The target is a 2'-5' RNA ligase family protein from Bacillota, and the binder is an 88-residue, three-helix minibinder.

Target sequence: MGTFDNETNQEVYKIKEKLKEQGISVDDAYEPHITFGIYTGVDEESLLRWVENVTKQHKKIQICFNHFGFFTDARLCFIAPSSNYDLLGLHSEIHEKYDSCCMDKGCLYSLEQNNWTPHMTIALVDQGQEESVLSILWKNFSPFTAELTRLKITSSDTSDDLGVFEL
Starting binder: SDDEGDSPEDRAQREKERKAIRSHANMLRLILAARLRAGDPKDREDADDQFDDIAGKLERLARKTKSPRLRREAYDILAKSYAMRAAQ

Backbone model:
């Protein structure tokens, strides 16, 4: 997952707090992030070495979070960046080696169907919460610039950081 | 006996469990999206296998946690996730 500077995190926390005040389940298992992939059946040490090598070839990326949206099939609310070729290039390069181990089969994160939609998940949207989440985001979200500064690999079982790589 | 004791070890364990529950909740939502979008029967079957794996881990966590609040949260997530899959 890609993570950001502290000012970006504070902007995201403000929005999540407004949602929590209304009883909405926010994504708080991790710090604010963009997910590049979710992998299964891959050797952890090999994945860590690969991502480290890719990270060394890239620089910090300036990202403009300029809209919010909903994945209706997953019932997730997110904020998302404008088009960014550096971000897409980083994602593509990370996936050069282990794309076949990405669990979503091209639906969200893998390269298989060109479907990666860069986003930062904010909240889970249960049935009946749709209008409330929309209203809160409309009132509290304004576009902002962020700097992607790190790639992290975390265990989905424990949420522990397995590796942290600075850009 | 399943209170939220003040020991640092108990708080650290509860925080690890809370994060795992939220991570599994997010993963189940993503698997359900992949399952719905699957056009190939093999990809749908793979999504069902992945769902069962993550749901099994979440259920085991729900059974083992000493926190009544986290147990309720985990079972609520499981119930909603199964309902979402059944509706597909």
């Amino acid at each position: 997952m890609g993570t950001f500077d502290n000012e970006t995190n504070q902007e995201v926390y403000k929005i999540k707090e407004k949602l929590k005040e209304q009883g909405i389940s926010v994504d708080d298992a991790y710090e604010p992030h963009i997910t590049f992939g979710i992998y299964t059946g891959v050797d952890e040490e090999s994945l860590l070495r690969w991502v480290e090598n890719v990270t060394k070839q890239h620089k910090k990326i300036q990202i403009c979070f300029n809209h919010f949206g909903f994945f209706t099939d997953a019932r997730l609310c997110f904020i998302a960046p404008s088009s960014n070729y550096d971000l897409l290039g980083l994602h593509s390069e990370i996936h050069e080696k282990y794309d076949s181990c990405c669990m979503d089969k091209g639906c969200l994160y893998s390269l298989e169907q060109n479907n990666w939609t860069p986003h930062m998940t904010i909240a889970l949207v249960d049935q009946g919460q749709e209008e409330s989440v929309l209203s809160i985001l409309w009132k509290n979200f304004s576009p902002f610039t962020a700097e992607l500064t790190r790639l992290k690999i975390t265990s989905s079982d424990t949420s522990d950081d397995l590796g942290v790589f600075e850009l | 006996s399943d209170d939220e004791g003040d020991s640092p070890e108990d708080r650290a364990q509860r925080e690890k469990e809370r994060k795992a529950i939220r991570s599994h909740a997010n993963m189940l939502r993503l698997i359900l999206a992949a399952r719905l979008r699957a056009g190939d029967p093999k990809d749908r079957e793979d999504a069902d296998d992945q769902f069962d794996d993550i749901a099994g881990k979440l259920e085991r966590l729900a059974r083992k946690t000493k926190s009544p609040r986290l147990r309720r949260e985990a079972y609520d997530i499981l119930a909603k996730s199964y309902a979402m899959r059944a509706a597909q």

Nothing here was measured in a lab: the structures are computed, and every effect on binding is a call made from a structure prediction.

The first candidate takes the starting design as the current lead and carries D43Q and Q50E, both on helix 2. In the lead, Asp43 only grazes the target's Lys105, while Gln50 hydrogen-bonds to the backbone of the target's Met103 and packs against that residue. Mutation: D43Q with Q50E | predicted binding call: unchanged relative to the current lead, which stays as it is. Gln43 still only grazes Lys105, and Glu50 keeps the Met103 packing but loses the hydrogen bond. That bond probably contributes little by itself.

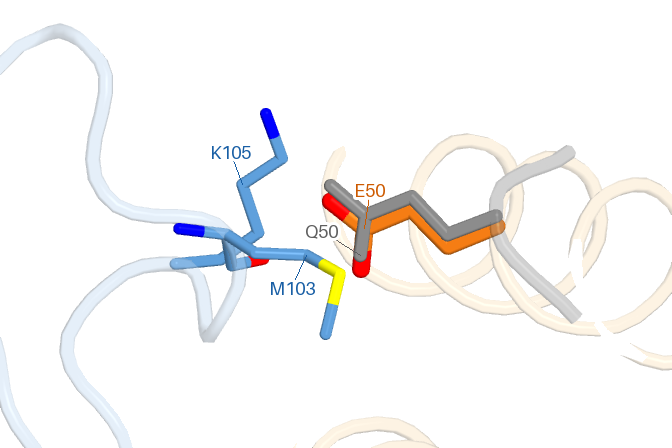
Close-up of Q50E, with the old side chain in gray, the new one in orange and the target's Met103 and Lys105 in blue. In every panel, a dashed line is a polar contact in that particular model; the text counts only contacts that most of the models share.

Next come R29F and R37M, both on helix 1. The lead's Arg29 is busy: it hydrogen-bonds to the backbone of the target's Ala74 and Arg75, packs on Ala74, Leu76 and Leu124, and forms a salt bridge with Asp126. Arg37 pairs with the target's Asp73 and hydrogen-bonds to the backbone of Cys107. With R29F and R37M applied, binding to the target is presumably reduced, so neither is kept. The model doesn't place the new side chains reliably, so their contacts can't be read. A fair inference is that uncharged Phe and Met can't replace two arginines facing aspartates, though the pair doesn't show which loss matters more.

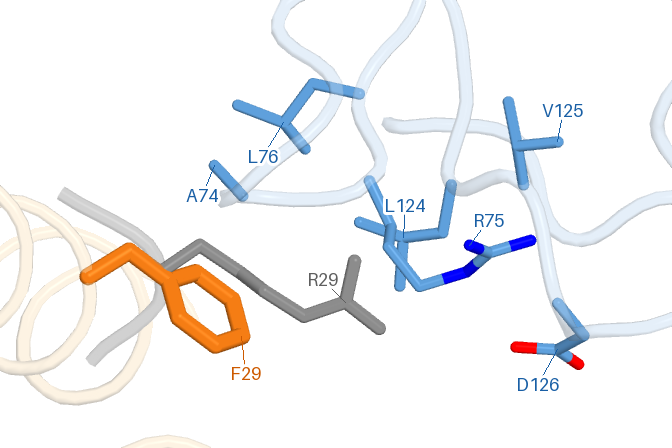
Close-up of R29F, with the target's Ala74, Arg75, Leu76, Leu124, Val125 and Asp126 drawn.

The third candidate combines A33R on helix 1 with K57E on helix 2. Ala33 is a small residue resting on the target's Asp73 and Ala74; Lys57 packs on the target's Asp157 and forms a salt bridge with it. Entry note: the A33R and K57E variant is predicted to bind the target far less tightly than the current lead, and it is dropped. Again the new side chains have no trustworthy placement. K57E puts a negative charge where a positive one faced Asp157, so repulsion is a likely contributor, but the share due to A33R is unknown.

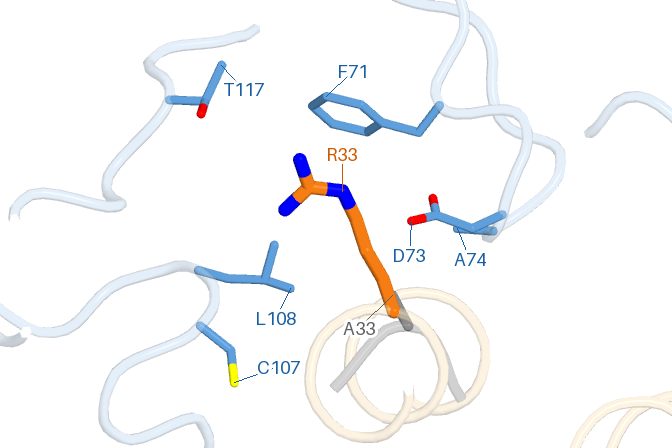
Close-up of A33R, with the target's Phe71, Asp73, Ala74, Cys107, Leu108 and Thr117 drawn.

Now K19R and R22M, on helix 1. Lys19 packs on the target's Ala29. Arg22 does too, and also forms a salt bridge with the target's Asp28. Mutation: K19R with R22M | predicted binding call: about the same as the current lead, which stays put. Arg19 gains a hydrogen bond to the backbone of Ala29 and touches Tyr30 and Ser159. Met22 gives up the salt bridge but packs on Ala29 and Leu124. Elsewhere, the binder's Met27 reaches the target's Ile38, while Arg37 loses its hydrogen bond to Cys107 and Gln50 its packing on Met103. The gains and losses plausibly cancel.

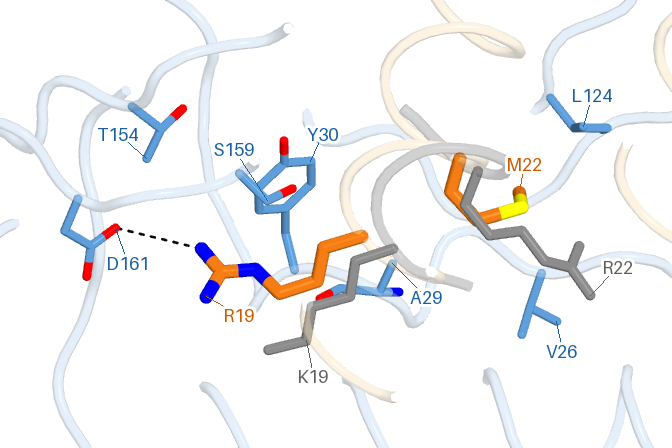
Close-up of K19R and R22M, with the target's Val26, Ala29, Tyr30, Leu124, Thr154, Ser159 and Asp161 drawn.

R22M returns, this time with the original Lys19 and with A55V on helix 2. Arg22 has the Asp28 salt bridge and Ala29 packing just described; Ala55 has no steady contact with the target. With R22M and A55V applied, binding to the target is presumably enhanced, and both mutations carry forward into a new current lead. Met22 keeps its packing on Ala29, and Val55 still touches nothing on the target. Met27 picks up Ile38 but loses Ser156, and Arg29 and Gln50 each drop a backbone hydrogen bond. The contacts don't really explain the gain. At most, they suggest the Arg22 salt bridge is expendable, perhaps because the binder's Arg18 also pairs with Asp28.

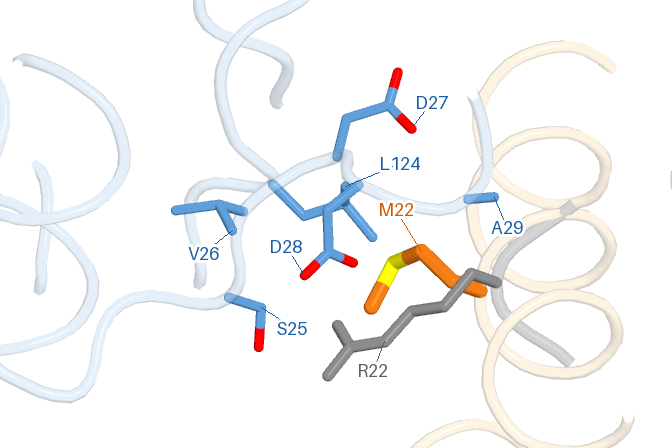
Close-up of R22M, with the target's Ser25, Val26, Asp27, Asp28, Ala29 and Leu124 drawn.

On that lead, the next candidate makes K19N and N26Q, both on helix 1. Lys19 packs on the target's Ala29, and Asn26 hydrogen-bonds to the target's Asp27. Entry note: the K19N and N26Q variant is predicted to bind the target about as tightly as the current lead, so the lead doesn't change. Asn19 packs on Ala29 and Tyr30. Gln26 swaps Asp27 for a hydrogen bond to Thr121, and packs there too. Met27 loses Ile38 and Met103, while Leu30 gains Cys107. Replacing one polar contact with another probably explains part of the tie.

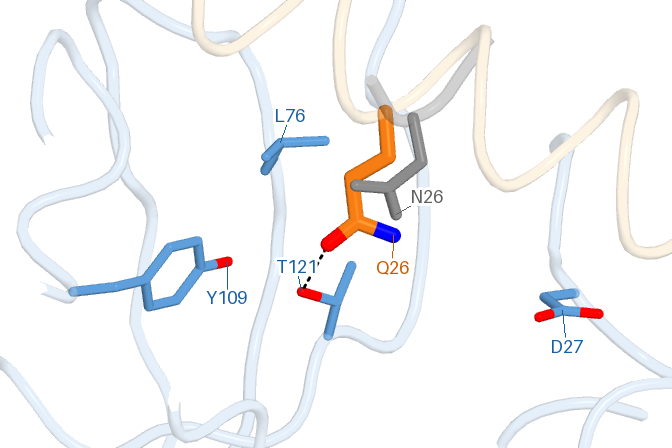
Close-up of N26Q, with the target's Asp27, Leu76, Tyr109 and Thr121 drawn.

A34M on helix 1 and I54R on helix 2 are tried together. Ala34 barely reaches the target's Cys107, and Ile54 makes no steady contact. Mutation: A34M with I54R | predicted binding call: greatly improved relative to the current lead, and both are carried forward. Met34 now packs on the target's Met103, Asp104, Cys107 and Leu108. Arg54 hydrogen-bonds to Ser156, both side chain and backbone, and forms a salt bridge with Asp157. The likely reason is that two idle positions now supply nonpolar packing and a matched charge, though the pair can't say how the credit divides.

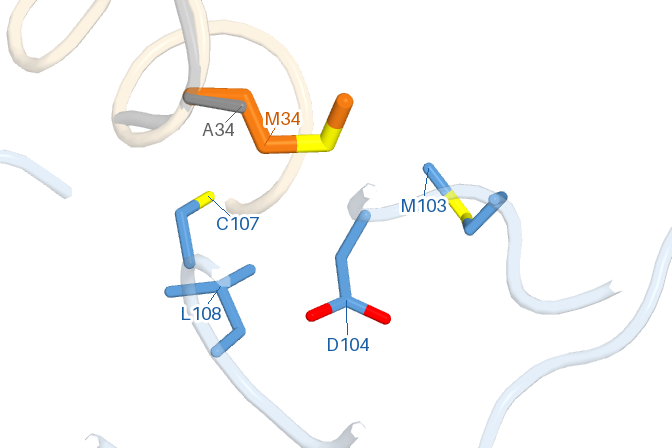
Close-up of A34M, with the target's Met103, Asp104, Cys107 and Leu108 drawn.

The next candidate, built on the improved lead, has R29I and L30M on helix 1. Arg29 has the same backbone hydrogen bonds, packing and Asp126 salt bridge as in the starting design; Leu30 packs on the target's Leu108 and Tyr109. With R29I and L30M applied, binding to the target is presumably much reduced, and the lead stands. Ile29 still packs on Ala74, Leu76 and Leu124, and Met30 even adds Ile38 and Met103. What disappears is all of Arg29's polar contact, along with packing by Lys19 and Ala33. Loss of the charged, hydrogen-bonding group is the likeliest cause.

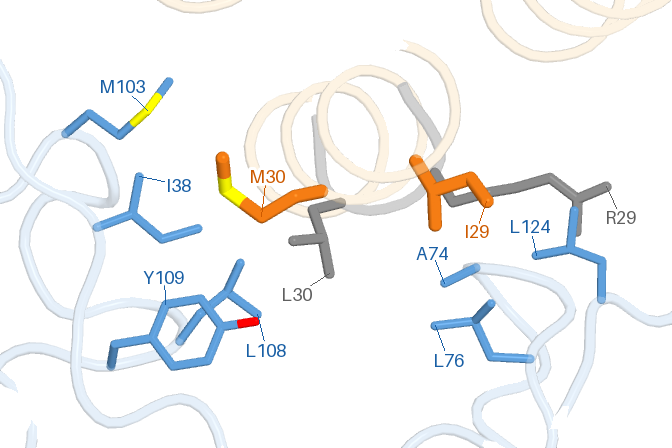
Close-up of R29I and L30M, with the target's Ile38, Ala74, Leu76, Met103, Leu108, Tyr109 and Leu124 drawn.

A20I on helix 1 and R85L on helix 3 follow. Ala20 just brushes the target's Asp157, Thr158 and Ser159, and Arg85 has no steady contact. Entry note: the A20I and R85L variant is predicted to bind the target about as tightly as the current lead, and it isn't adopted. Ile20 packs on Thr158, Leu85 touches nothing, and the binder's His24 lets go of Asp157. One modest nonpolar contact at the rim probably isn't enough to matter.

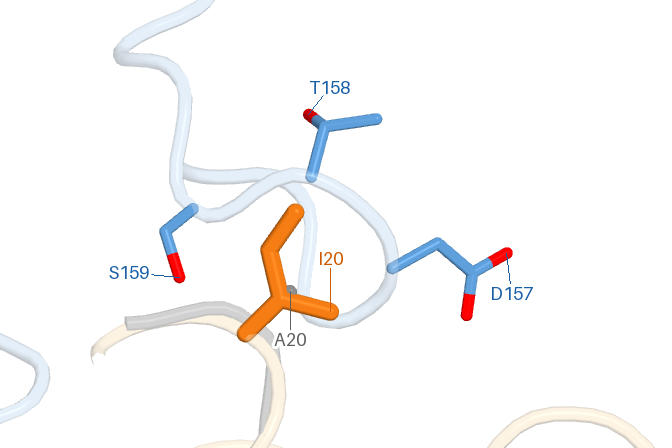
Close-up of A20I, with the target's Asp157, Thr158 and Ser159 drawn.

Then H24Y on helix 1 and M84D on helix 3. His24 packs on the target's Asp157, and Met84 packs on the target's Arg75. Mutation: H24Y with M84D | predicted binding call: weakened relative to the current lead, which is retained. Tyr24 only skims Ser156 and Asp157. Asp84 does gain a salt bridge with Arg75, but the binder's Arg29 now has its like charge close to Arg75 and trades its Ala74 hydrogen bond for one to Val125. Arg54 also loses its hydrogen bond to the Ser156 backbone. The new salt bridge apparently doesn't pay for those disturbances.

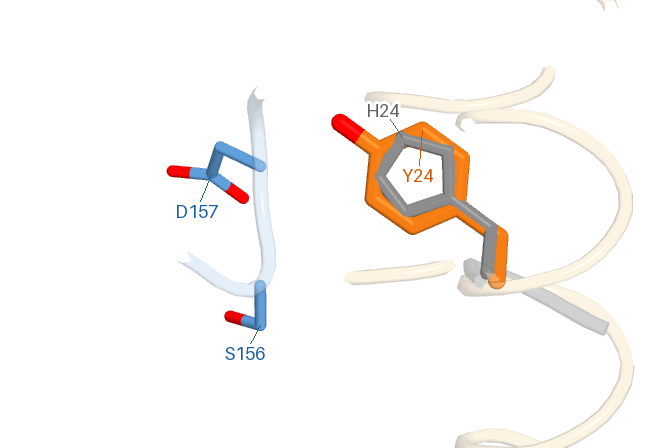
Close-up of H24Y, with the target's Ser156 and Asp157 drawn.

The next pair is A33L on helix 1 and K57I on helix 2. Ala33 rests on the target's Asp73 and Ala74, and Lys57 has its salt bridge with Asp157. With A33L and K57I applied, binding to the target is presumably much reduced, so the lead holds. Leu33 actually touches more, adding Cys107 and Leu108, but Ile57 touches nothing steadily. Arg29 loses Ala74 packing, Met34 loses Leu108 and Gln50 loses its hydrogen bond to Met103. Ile57 can't pair with Asp157, which probably hurts; whether Leu33 also does harm isn't separable.

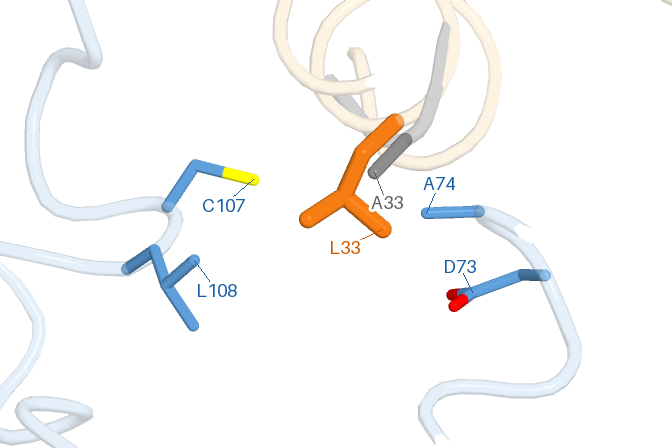
Close-up of A33L, with the target's Asp73, Ala74, Cys107 and Leu108 drawn.

K19E on helix 1 is paired with R54Q on helix 2. Lys19 packs on the target's Ala29, while Arg54 holds Ser156 and Asp157. Entry note: the K19E and R54Q variant is predicted to bind the target less tightly than the current lead, and it is set aside. Glu19 barely meets Ala29 and Ser159, and Gln54 has no steady contact. Met22, His24 and Met27 also lose packing, although the binder's Lys16 gains a salt bridge with Asp160. Removing positive charge near the target's acidic Asp157 is a reasonable explanation.

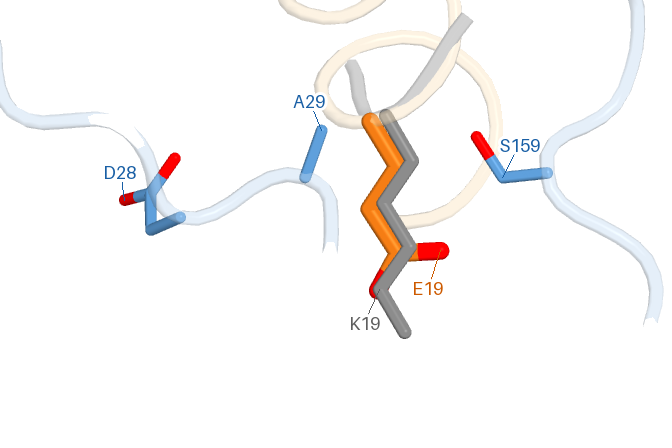
Close-up of K19E, with the target's Asp28, Ala29 and Ser159 drawn.

K16H and N26Y come next, on helix 1. Lys16 scarcely meets the target's Thr158, and Asn26 hydrogen-bonds to Asp27. Mutation: K16H with N26Y | predicted binding call: unchanged relative to the current lead, which stays. His16 packs on Thr158 and hydrogen-bonds to Asp160; Tyr26 drops Asp27 and packs on Leu76 and Thr121. The new contacts seem to replace the old one without adding a net benefit.

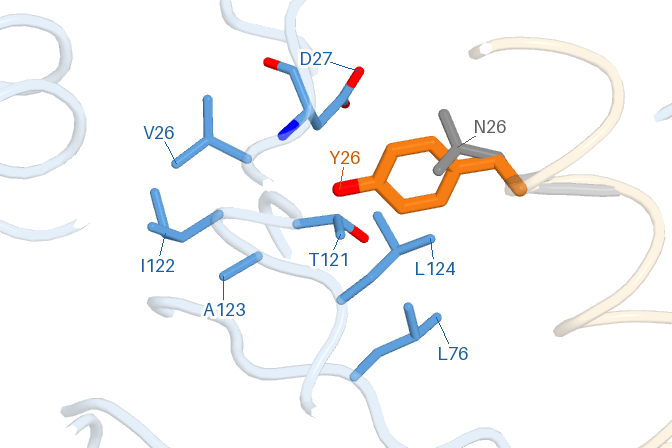
Close-up of N26Y, with the target's Val26, Asp27, Leu76, Thr121, Ile122, Ala123 and Leu124 drawn.

K19R reappears, now with R29K, both on helix 1. Lys19 packs on the target's Ala29; Arg29 has its full set of contacts, from the Ala74 and Arg75 backbone to Asp126. With K19R and R29K applied, binding to the target is presumably much reduced, and neither is kept. Arg19 does well on paper, hydrogen-bonding to Ala29 and Ser159. Lys29, however, packs only on Leu124. Since K19R sat in an earlier variant that held level, R29K is the likelier problem: it keeps the positive charge but not arginine's contacts.

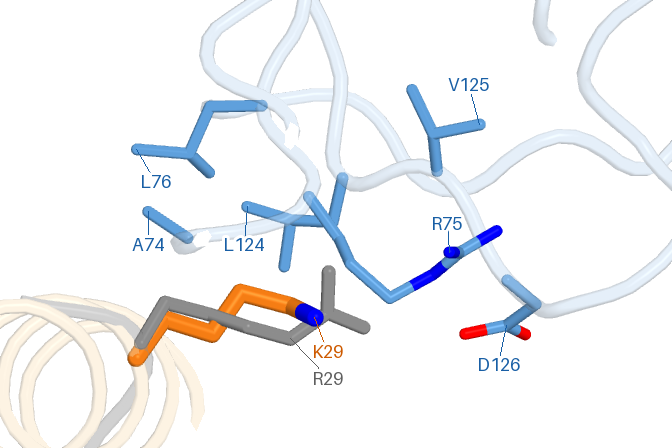
Close-up of R29K, with the target's Ala74, Arg75, Leu76, Leu124, Val125 and Asp126 drawn.

Finally, N26R is combined with R29I on helix 1. Asn26 hydrogen-bonds to the target's Asp27, and Arg29 is as before. Entry note: the N26R and R29I variant is predicted to bind the target far less tightly than the current lead, so the lead survives. Arg26 forms a salt bridge with Asp27 and packs on Tyr30, while Ile29 keeps only the nonpolar packing on Ala74, Leu76 and Leu124. Ala33 loses its contacts as well. A new charge pair at 26 apparently can't make up for the polar contacts lost at 29.

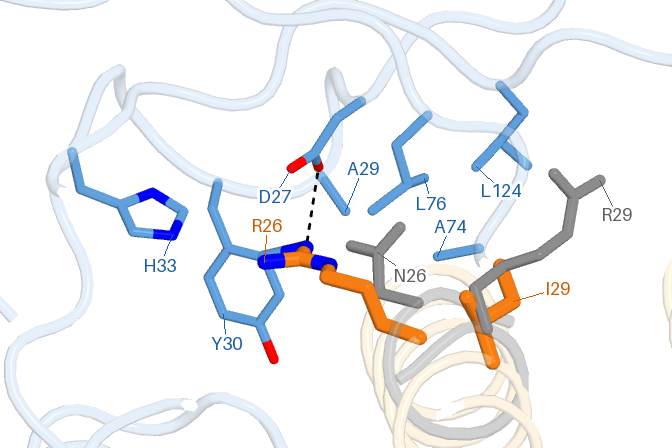
Close-up of N26R and R29I, with the target's Asp27, Ala29, Tyr30, His33, Ala74, Leu76 and Leu124 drawn.

The overall best is therefore the lead carrying R22M, A55V, A34M and I54R, predicted to bind far more strongly than the starting design.

Final binder: SDDEGDSPEDRAQREKERKAIMSHANMLRLILAMRLRAGDPKDREDADDQFDDRVGKLERLARKTKSPRLRREAYDILAKSYAMRAAQ

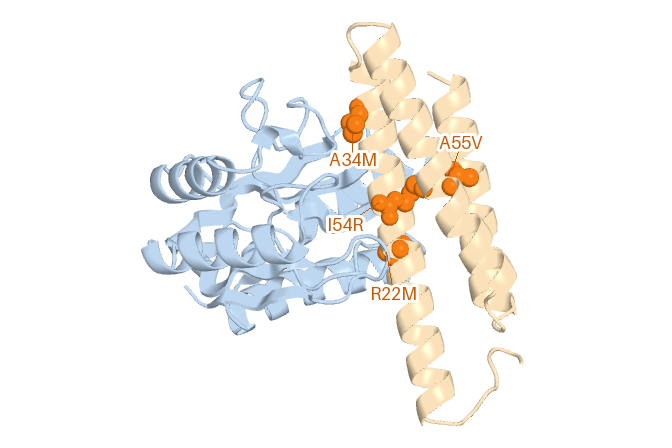
The whole final complex, with the target in pale blue, the binder in pale orange and the side chains that differ from the start as orange spheres.

So what does this target want? Above all, the predictions favor arginine at 29, where it combines packing on Ala74, Leu76 and Leu124 with hydrogen bonds and the Asp126 salt bridge. Phe, Ile and Lys all appear in weakened variants, each alongside another mutation. Arg37, facing Asp73, looks worth keeping too, on thinner evidence. Near Asp157, the predictions favor positive charge: Lys at 57 and Arg at 54. Avoid acidic or nonpolar residues at 57, and don't expect Gln to stand in at 54.

Against Met103, Cys107 and Leu108, a flexible nonpolar side chain such as Met34 looks favorable, while 33 is safest left as Ala, since both larger residues tried there came with large predicted losses. Met is acceptable at 22, and the gain seen with it can't be separated from A55V. Position 26 tolerates Gln or Tyr, and 19 tolerates Arg or Asn in level variants; Glu at 19 appears only in a weakened one. More contacts don't guarantee a better prediction: keep the charge pairs and arginine's hydrogen bonds first, then fill idle positions.